Student: What are the two sequences?

Tutor: The target is a DUF1330 domain-containing protein from Gammaproteobacteria: MGQITVKDYPEYIDKYGMPVASLVTKYGGEFLVASRSAEELEGEWYGNWTVVVRFPSKDAALAFYNSTEYAPLLDARTNKLSNGGNLVIVEGLHHMLYPNK

The starting design is a 77-residue minibinder: SNYSKYMILQMPSGKKYRLYVATLEDFKKSGKKIIKEEKKKGDKDGYAMARFLLYLAANKVLGDPEKAEKLFKEVLQ

Here is the predicted structure of the unmutated complex.
């Protein structure tokens, strides 16, 4: 799950977004949310780009994040393509309600 | 069923497209129409989002990043 302050959307999509989508697919992930629009109902929402990617497990998400292929994309996002952001892993509700499924 | 399978691509503007996914040719034909219309609008951010949504759709349908990239590039030709 991520909240990113994107500098230039076309460049971000071309140099980060699409390469990441390929890599996410390789690690069994699927984008559930990718949006420039988050409507604030209460409080302040960070960034101008919101993403949620589902992986089959936390280990798959960490394997993606720590992969050699992701390292240059991570560097490009943090040092060139964005002005900050937050990226977290959260446990899915299905695992909390049905831990052995 | 023999009817075409499709996905709905909804742009941030609210514009909805049918992306046909029953065959690679259906994907290419409907994808090229979407790309052409979004590029014509002159909104670079919207056009980038259209490209991204099509790329995500190709990966979802094919489940193979190399095949998805090839299909996506053919849509952009």
């Amino acid at each position: 799950m991520g909240q990113i302050t994107v500098k230039d959307y076309p460049e971000y999509i071309d140099k980060y977004g699409m390469p990441v989508a390929s890599l996410v697919t390789k690690y069994g992930g699927e984008f559930l949310v990718a949006s420039r629009s988050a409507e604030e109902l209460e409080g302040e929402w960070y960034g101008n780009w919101t993403v949620v990617v589902r992986f089959p497990s936390k280990d798959a998400a960490l394997a993606f994040y720590n992969s050699t292929e992701y390292a240059p994309l991570l560097d490009a996002r943090t040092n060139k393509l964005s002005n900050g952001g937050n990226l977290v892993i959260v446990e899915g509700l299905h695992h909390m309600l049905y831990p052995n499924k | 069923s023999n009817y075409s399978k499709y996905m709905i691509l909804q742009m941030p503007s609210g514009k909805k497209y049918r992306l046909y996914v029953a065959t690679l040719e259906d994907f290419k034909k409907s994808g090229k129409k979407i790309i052409k219309e979004e590029k014509k609008k002159g909104d670079k951010d919207g056009y980038a989002m259209a490209r991204f949504l099509l790329y995500l759709a190709a990966n979802k349908v094919l489940g193979d990043p190399e095949k998805a990239e090839k299909l996506f590039k053919e849509v952009l030709q």

Student: Where do they meet?

Tutor: The binder's second helix lies across a largely hydrophobic target patch of Tyr9, Pro10, Ile13, Gly17, Met18, Ala21, Phe31, Ala34 and Trp49. Around it are the target's Asp14, Ser22, Thr25, Lys26, Glu30 and Arg36. All structures and binding effects here are computed, and none is measured. Each round alters the best design so far, which we call the template.

Student: The first replacement is P12E, where the binder's loop residue Pro12 only grazes target Arg36. Is it an improvement over the starting design?

Tutor: Yes, a predicted improvement, and it becomes the template. Glu12 packs against Arg36, forms a salt bridge with it, and hydrogen-bonds to target Ser35 and the backbone of Arg36 and Ser37. A carboxylate probably suits this positively charged loop.

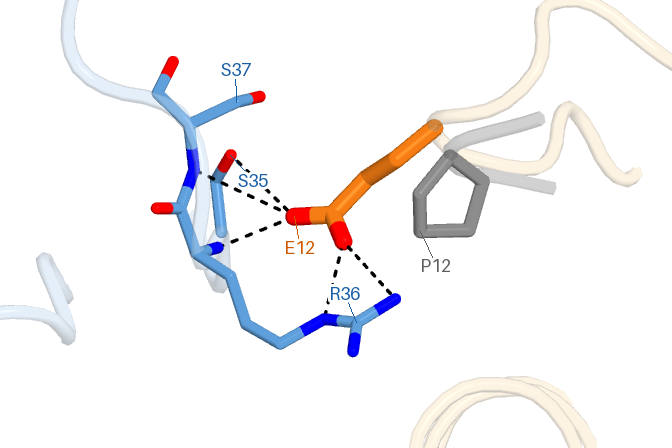
P12E beside target Ser35, Arg36 and Ser37, with the old side chain gray, the new one orange and the target's residues blue. In every panel, a dashed line is a polar contact in that particular model; a bond that most other predictions lack is treated as absent in the text.

Student: What verdict would you give R51G, F52Y and D64E together? Arg51 pairs with target Asp14, Phe52 sits among target Ile13, Gly17, Met18, Phe31, Ala34 and Trp49, and Asp64 brushes target Thr25.

Tutor: Unfavourable; predicted binding goes down. Gly51 gives up the salt bridge, Tyr52 loses target Phe31 and Ala34, and Glu64 finds no lasting partner. Glycine can also loosen a helix, but the three effects can't be separated.

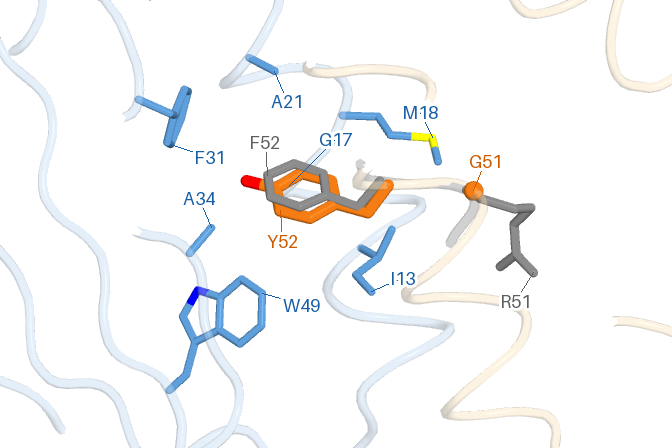
F52Y and R51G with target Ile13, Met18, Phe31, Ala34 and Trp49.

Student: Lys60, in the second helix, forms a salt bridge with target Glu30. Would K60H make binding worse or better?

Tutor: Neither, by the prediction, so Lys60 stays. His60 hydrogen-bonds to the same glutamate, which seems an adequate substitute at this edge.

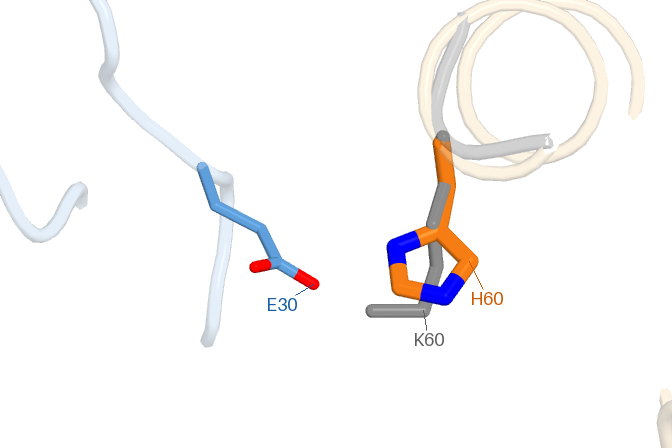
K60H next to target Glu30.

Student: The binder's Met49, in the same helix, rests on target Arg36 and Trp49. Does M49P disrupt association?

Tutor: Yes, predicted association is severely disrupted. Pro49 keeps Arg36 but loses the tryptophan. Proline also lacks a backbone amide hydrogen, so it probably distorts the main binding helix.

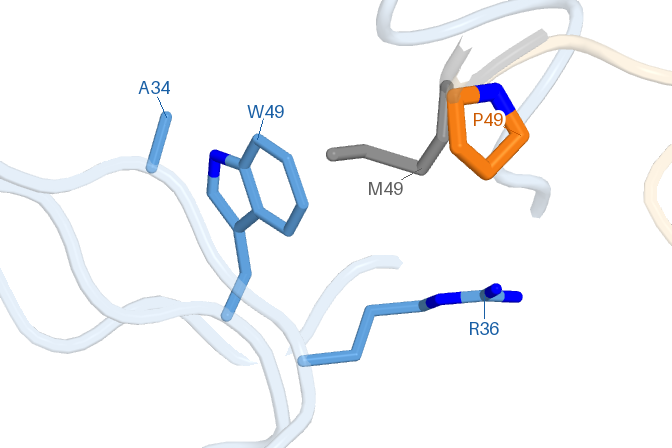
M49P with target Ala34, Arg36 and Trp49.

Student: Are E12H, R51L and F52P together an improvement over the template? They replace the partners of target Arg36 and Asp14, and the phenylalanine in the hydrophobic patch.

Tutor: No, a large predicted step backward. The variant has no reliable placement on the target, so new contacts can't be described. Losing salt bridges and putting proline in the helix could each contribute.

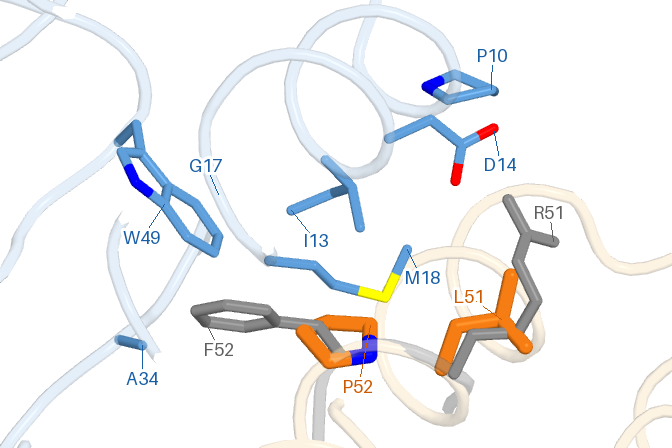
F52P and R51L, with the variant laid onto the earlier design's pose, near target Ile13, Asp14, Met18 and Trp49.

Student: What is your verdict on D45E, F52Y and F72H? Asp45 lies against target Tyr9, Phe52 fills the patch, and Phe72, in the third helix, touches target Met18.

Tutor: Unfavourable; modelled binding falls. Glu45 adds target Pro10 and a salt bridge with Arg36, and His72 still touches Met18. Tyr52, however, loses Met18 and Phe31, while the binder's Glu12 lets go of Ser35. Added polarity in the patch may be costly, though no replacement is isolated here.

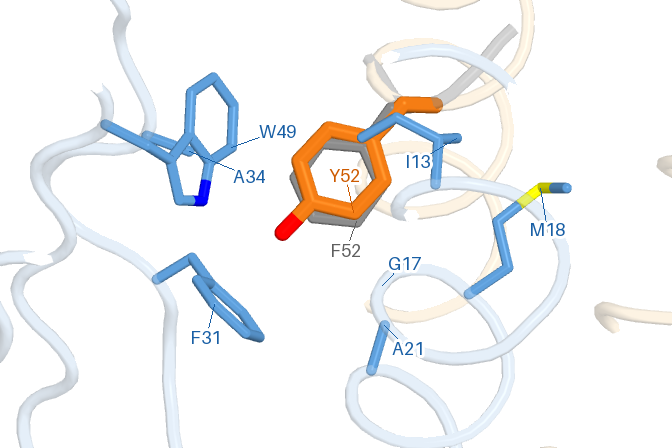
F52Y among target Ile13, Gly17, Met18, Phe31, Ala34 and Trp49.

Student: Pro65, in the third helix, leans on target Ser22 and Thr25. Would P65A be worse or better?

Tutor: Predicted binding is about the same, and Pro65 stays. Ala65 keeps both contacts and touches target Lys26, so the proline ring appears dispensable.

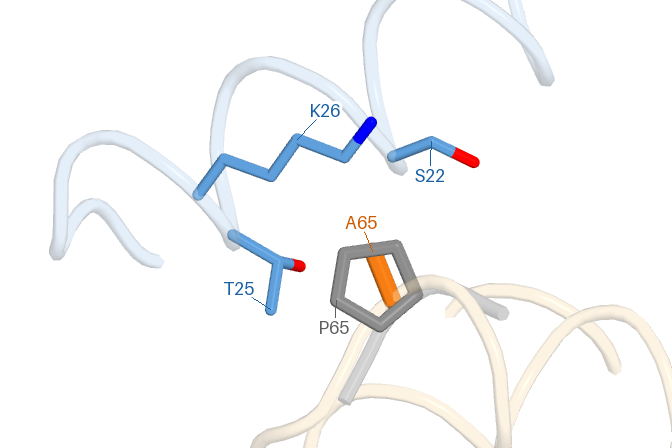
P65A beside target Ser22, Thr25 and Lys26.

Student: Ala48, in the second helix, sits against target Pro10 and Ile13. Does A48N disrupt association?

Tutor: Yes, the predicted disruption is large. Asn48 keeps Pro10 but loses Ile13. The binder's Phe52 also loses target Phe31, and Glu12 loses some hydrogen bonds. A larger, polar side chain probably fits poorly here and shifts the helix.

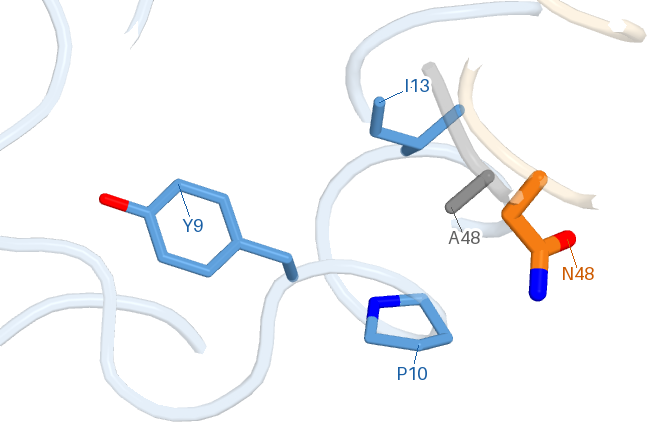
A48N with target Tyr9, Pro10 and Ile13.

Student: Is D45R an improvement, given that Asp45 packs against target Tyr9?

Tutor: No, it's a predicted step backward. Arg45 keeps Tyr9, and neighbouring binder residues also reach that ring, but the new positive charge sits close to target Arg36. Repulsion is the likely cost.

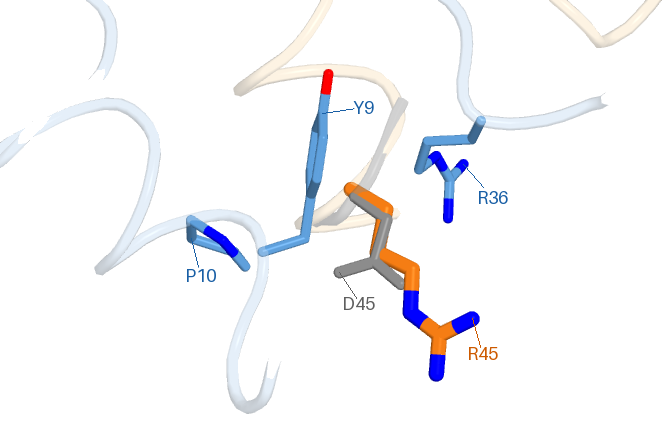
D45R near target Tyr9, Pro10 and Arg36.

Student: What verdict does E12I get? Glu12 holds the target's Ser35 to Ser37 stretch through hydrogen bonds and the Arg36 salt bridge.

Tutor: Unfavourable; computed binding goes down. Ile12 still lies against Arg36 but makes none of those polar bonds, and the binder's Phe52 loses target Ala34. Packing alone seems a poor substitute for the carboxylate.

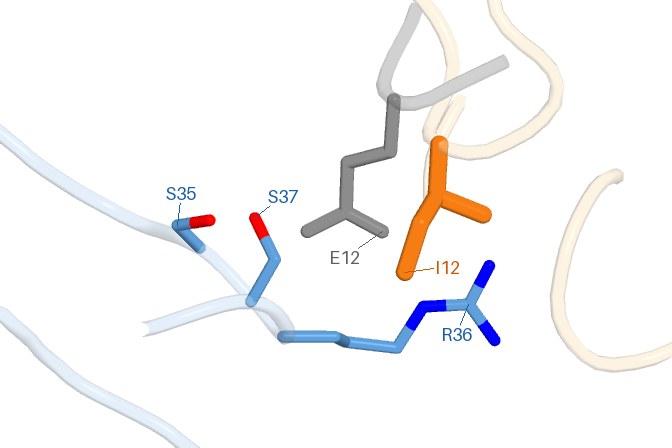
E12I beside target Ser35, Arg36 and Ser37.

Student: Would D45E by itself, again replacing the aspartate on target Tyr9, be worse or better?

Tutor: Neither, in the model, so Asp45 stays. Glu45 adds target Pro10 and a salt bridge with Arg36, but the binder's Glu12 loses some hydrogen bonds and Phe52 loses target Ala34. These changes may cancel. The result also suggests that F52Y, F72H or both drove the loss in round six.

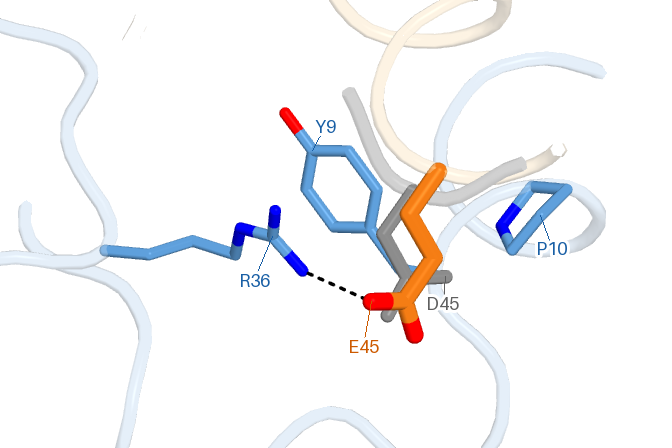
D45E with target Tyr9, Pro10 and Arg36.

Student: Asn59, in the second helix, touches and hydrogen-bonds to target Thr25. Does N59L disrupt association?

Tutor: No, association is predicted to be promoted, and this becomes the template. Leu59 gives up the hydrogen bond but spreads over target Ala21, Ser22 and Thr25. Covering that helical surface is probably worth more than a bond that water could supply.

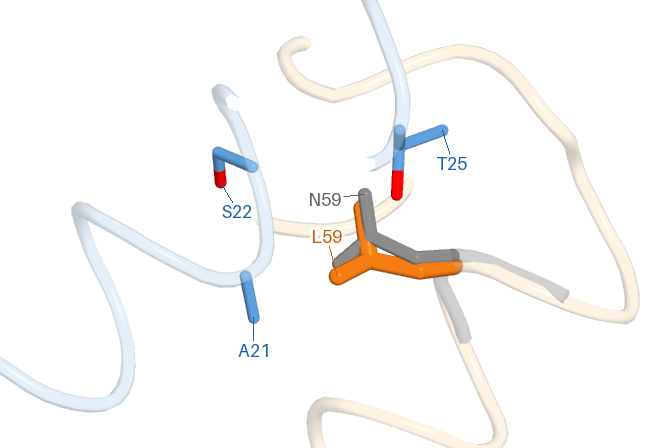
N59L against target Ala21, Ser22 and Thr25.

Student: Is A48L an improvement over this template, whose Ala48 still meets target Pro10 and Ile13?

Tutor: No, it's a major predicted step backward. Leu48 keeps both and adds target Tyr9, but the binder's Asp45 leaves Tyr9 and pairs with Arg36, while its Met49 loses target Ala34. Since polar asparagine and nonpolar leucine both fare badly, size is the likely problem.

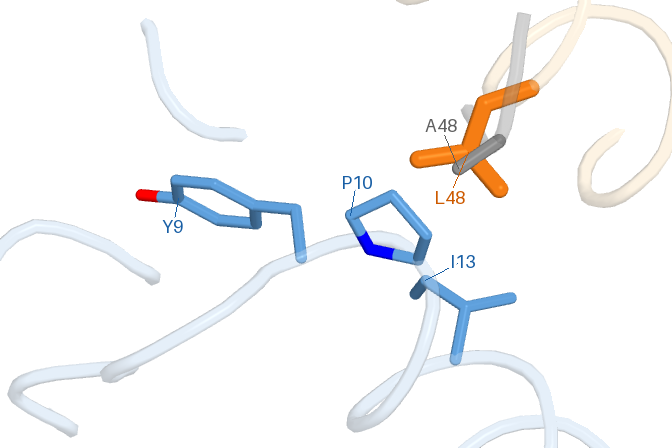
A48L with target Tyr9, Pro10 and Ile13.

Student: What verdict would you give I8E? Ile8, in the binder's first strand, has no consistent target contact.

Tutor: Neutral; predicted binding is flat, and Ile8 stays. Glu8 doesn't engage the target either, which probably explains it.

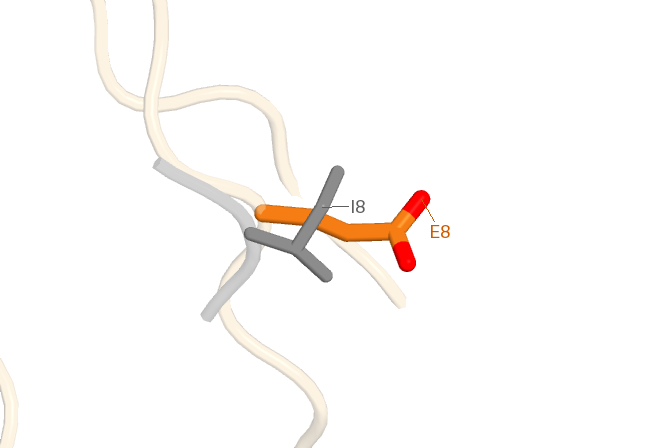
I8E, with no target residue close enough to be drawn.

Student: Would E12L be worse or better? Glu12 again starts with its salt bridge to target Arg36 and its hydrogen bonds along that loop.

Tutor: Worse, the model predicts. Leu12 merely rests on Arg36, and although the binder's Asp45 picks up a salt bridge there, it doesn't make up the loss. As with isoleucine, the missing carboxylate is the likely cause.

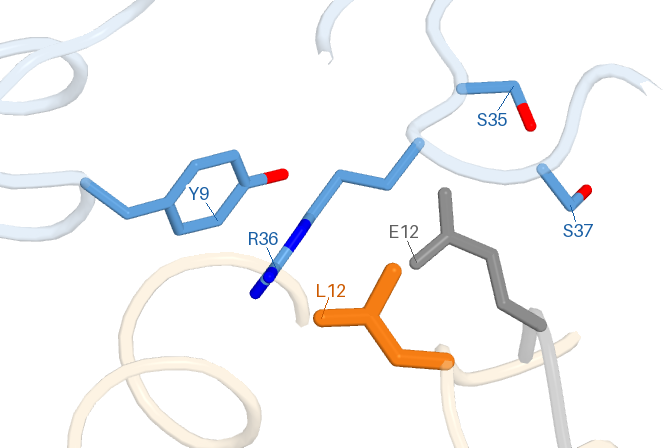
E12L near target Tyr9, Ser35, Arg36 and Ser37.

Student: Do A22E, M49Y and R51K together disrupt association? The binder's Ala22 is in a loop with no regular target contact, its Met49 touches target Ala34 and Trp49, and its Arg51 pairs with target Asp14.

Tutor: No, predicted association is promoted, and all three enter the template. Tyr49 packs against target Tyr9 and Trp49 and hydrogen-bonds to the backbone of Ala34. Lys51 preserves the salt bridge, and Glu22 stays clear of the target. The binder's Asp45 now pairs with target Arg36 and Ala48 reaches Tyr9, while Glu12 loses hydrogen bonds but keeps its salt bridge. The tyrosine is a plausible contributor, but none of the three can be credited alone.

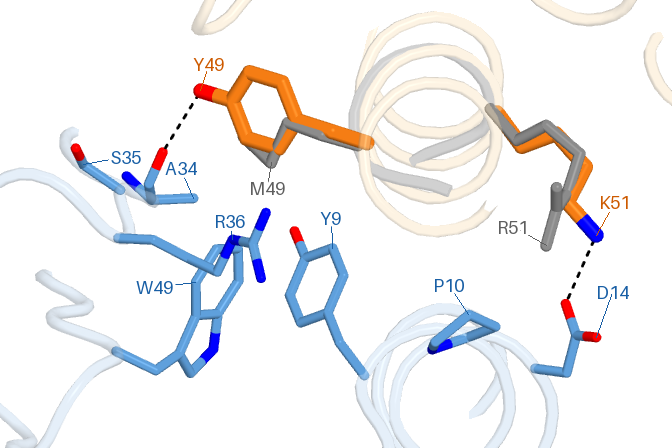
M49Y and R51K with target Tyr9, Asp14, Ala34, Arg36 and Trp49.

Student: Which design is best overall?

Tutor: That one, carrying P12E, A22E, M49Y, R51K and N59L. It is predicted to bind far better than the start, and its interface is modelled with confidence.

Its sequence is: SNYSKYMILQMESGKKYRLYVETLEDFKKSGKKIIKEEKKKGDKDGYAYAKFLLYLAALKVLGDPEKAEKLFKEVLQ

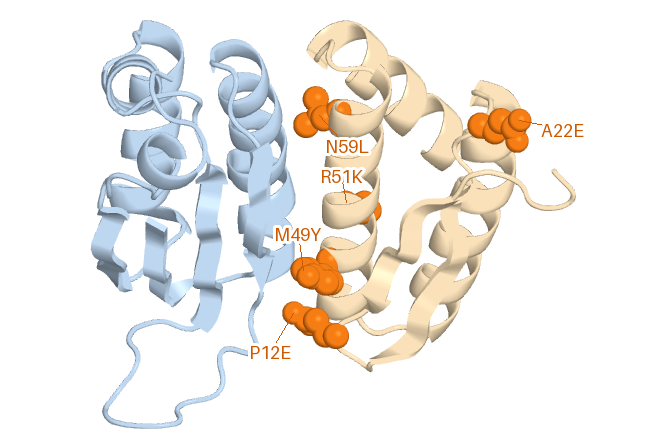
The whole final complex, with the target pale blue, the binder pale orange and the side chains that differ from the start as orange spheres.

Student: So what does this target want from a binder?

Tutor: The predictions favor an intact helix across the hydrophobic patch, with Phe52 at its centre and a small Ala48 against target Pro10 and Ile13. Leucine at binder position 59 suits the surface around target Ala21 and Thr25. The binder's Tyr49 fits beside target Tyr9 and Trp49, though it only appears alongside other replacements. Tyr55, Leu56 and Phe72 complete the binder's packing on target Met18, Ala21 and Phe31, but none is varied alone.

At the rim, the predictions favor acidic side chains at binder positions 12 and 45, facing target Arg36. The best design also keeps a positive charge at 51 for target Asp14, and a partner at 60 for target Glu30, where lysine and histidine do about equally well. Binder positions 8 and 65 tolerate the replacements tried.

The things to avoid are proline within the binding helix, larger side chains at 48, positive charge at 45 and hydrophobic residues in place of Glu12. Every variant that replaces Phe52 also has weaker predicted binding, always with other changes present, so keeping it is the cautious choice.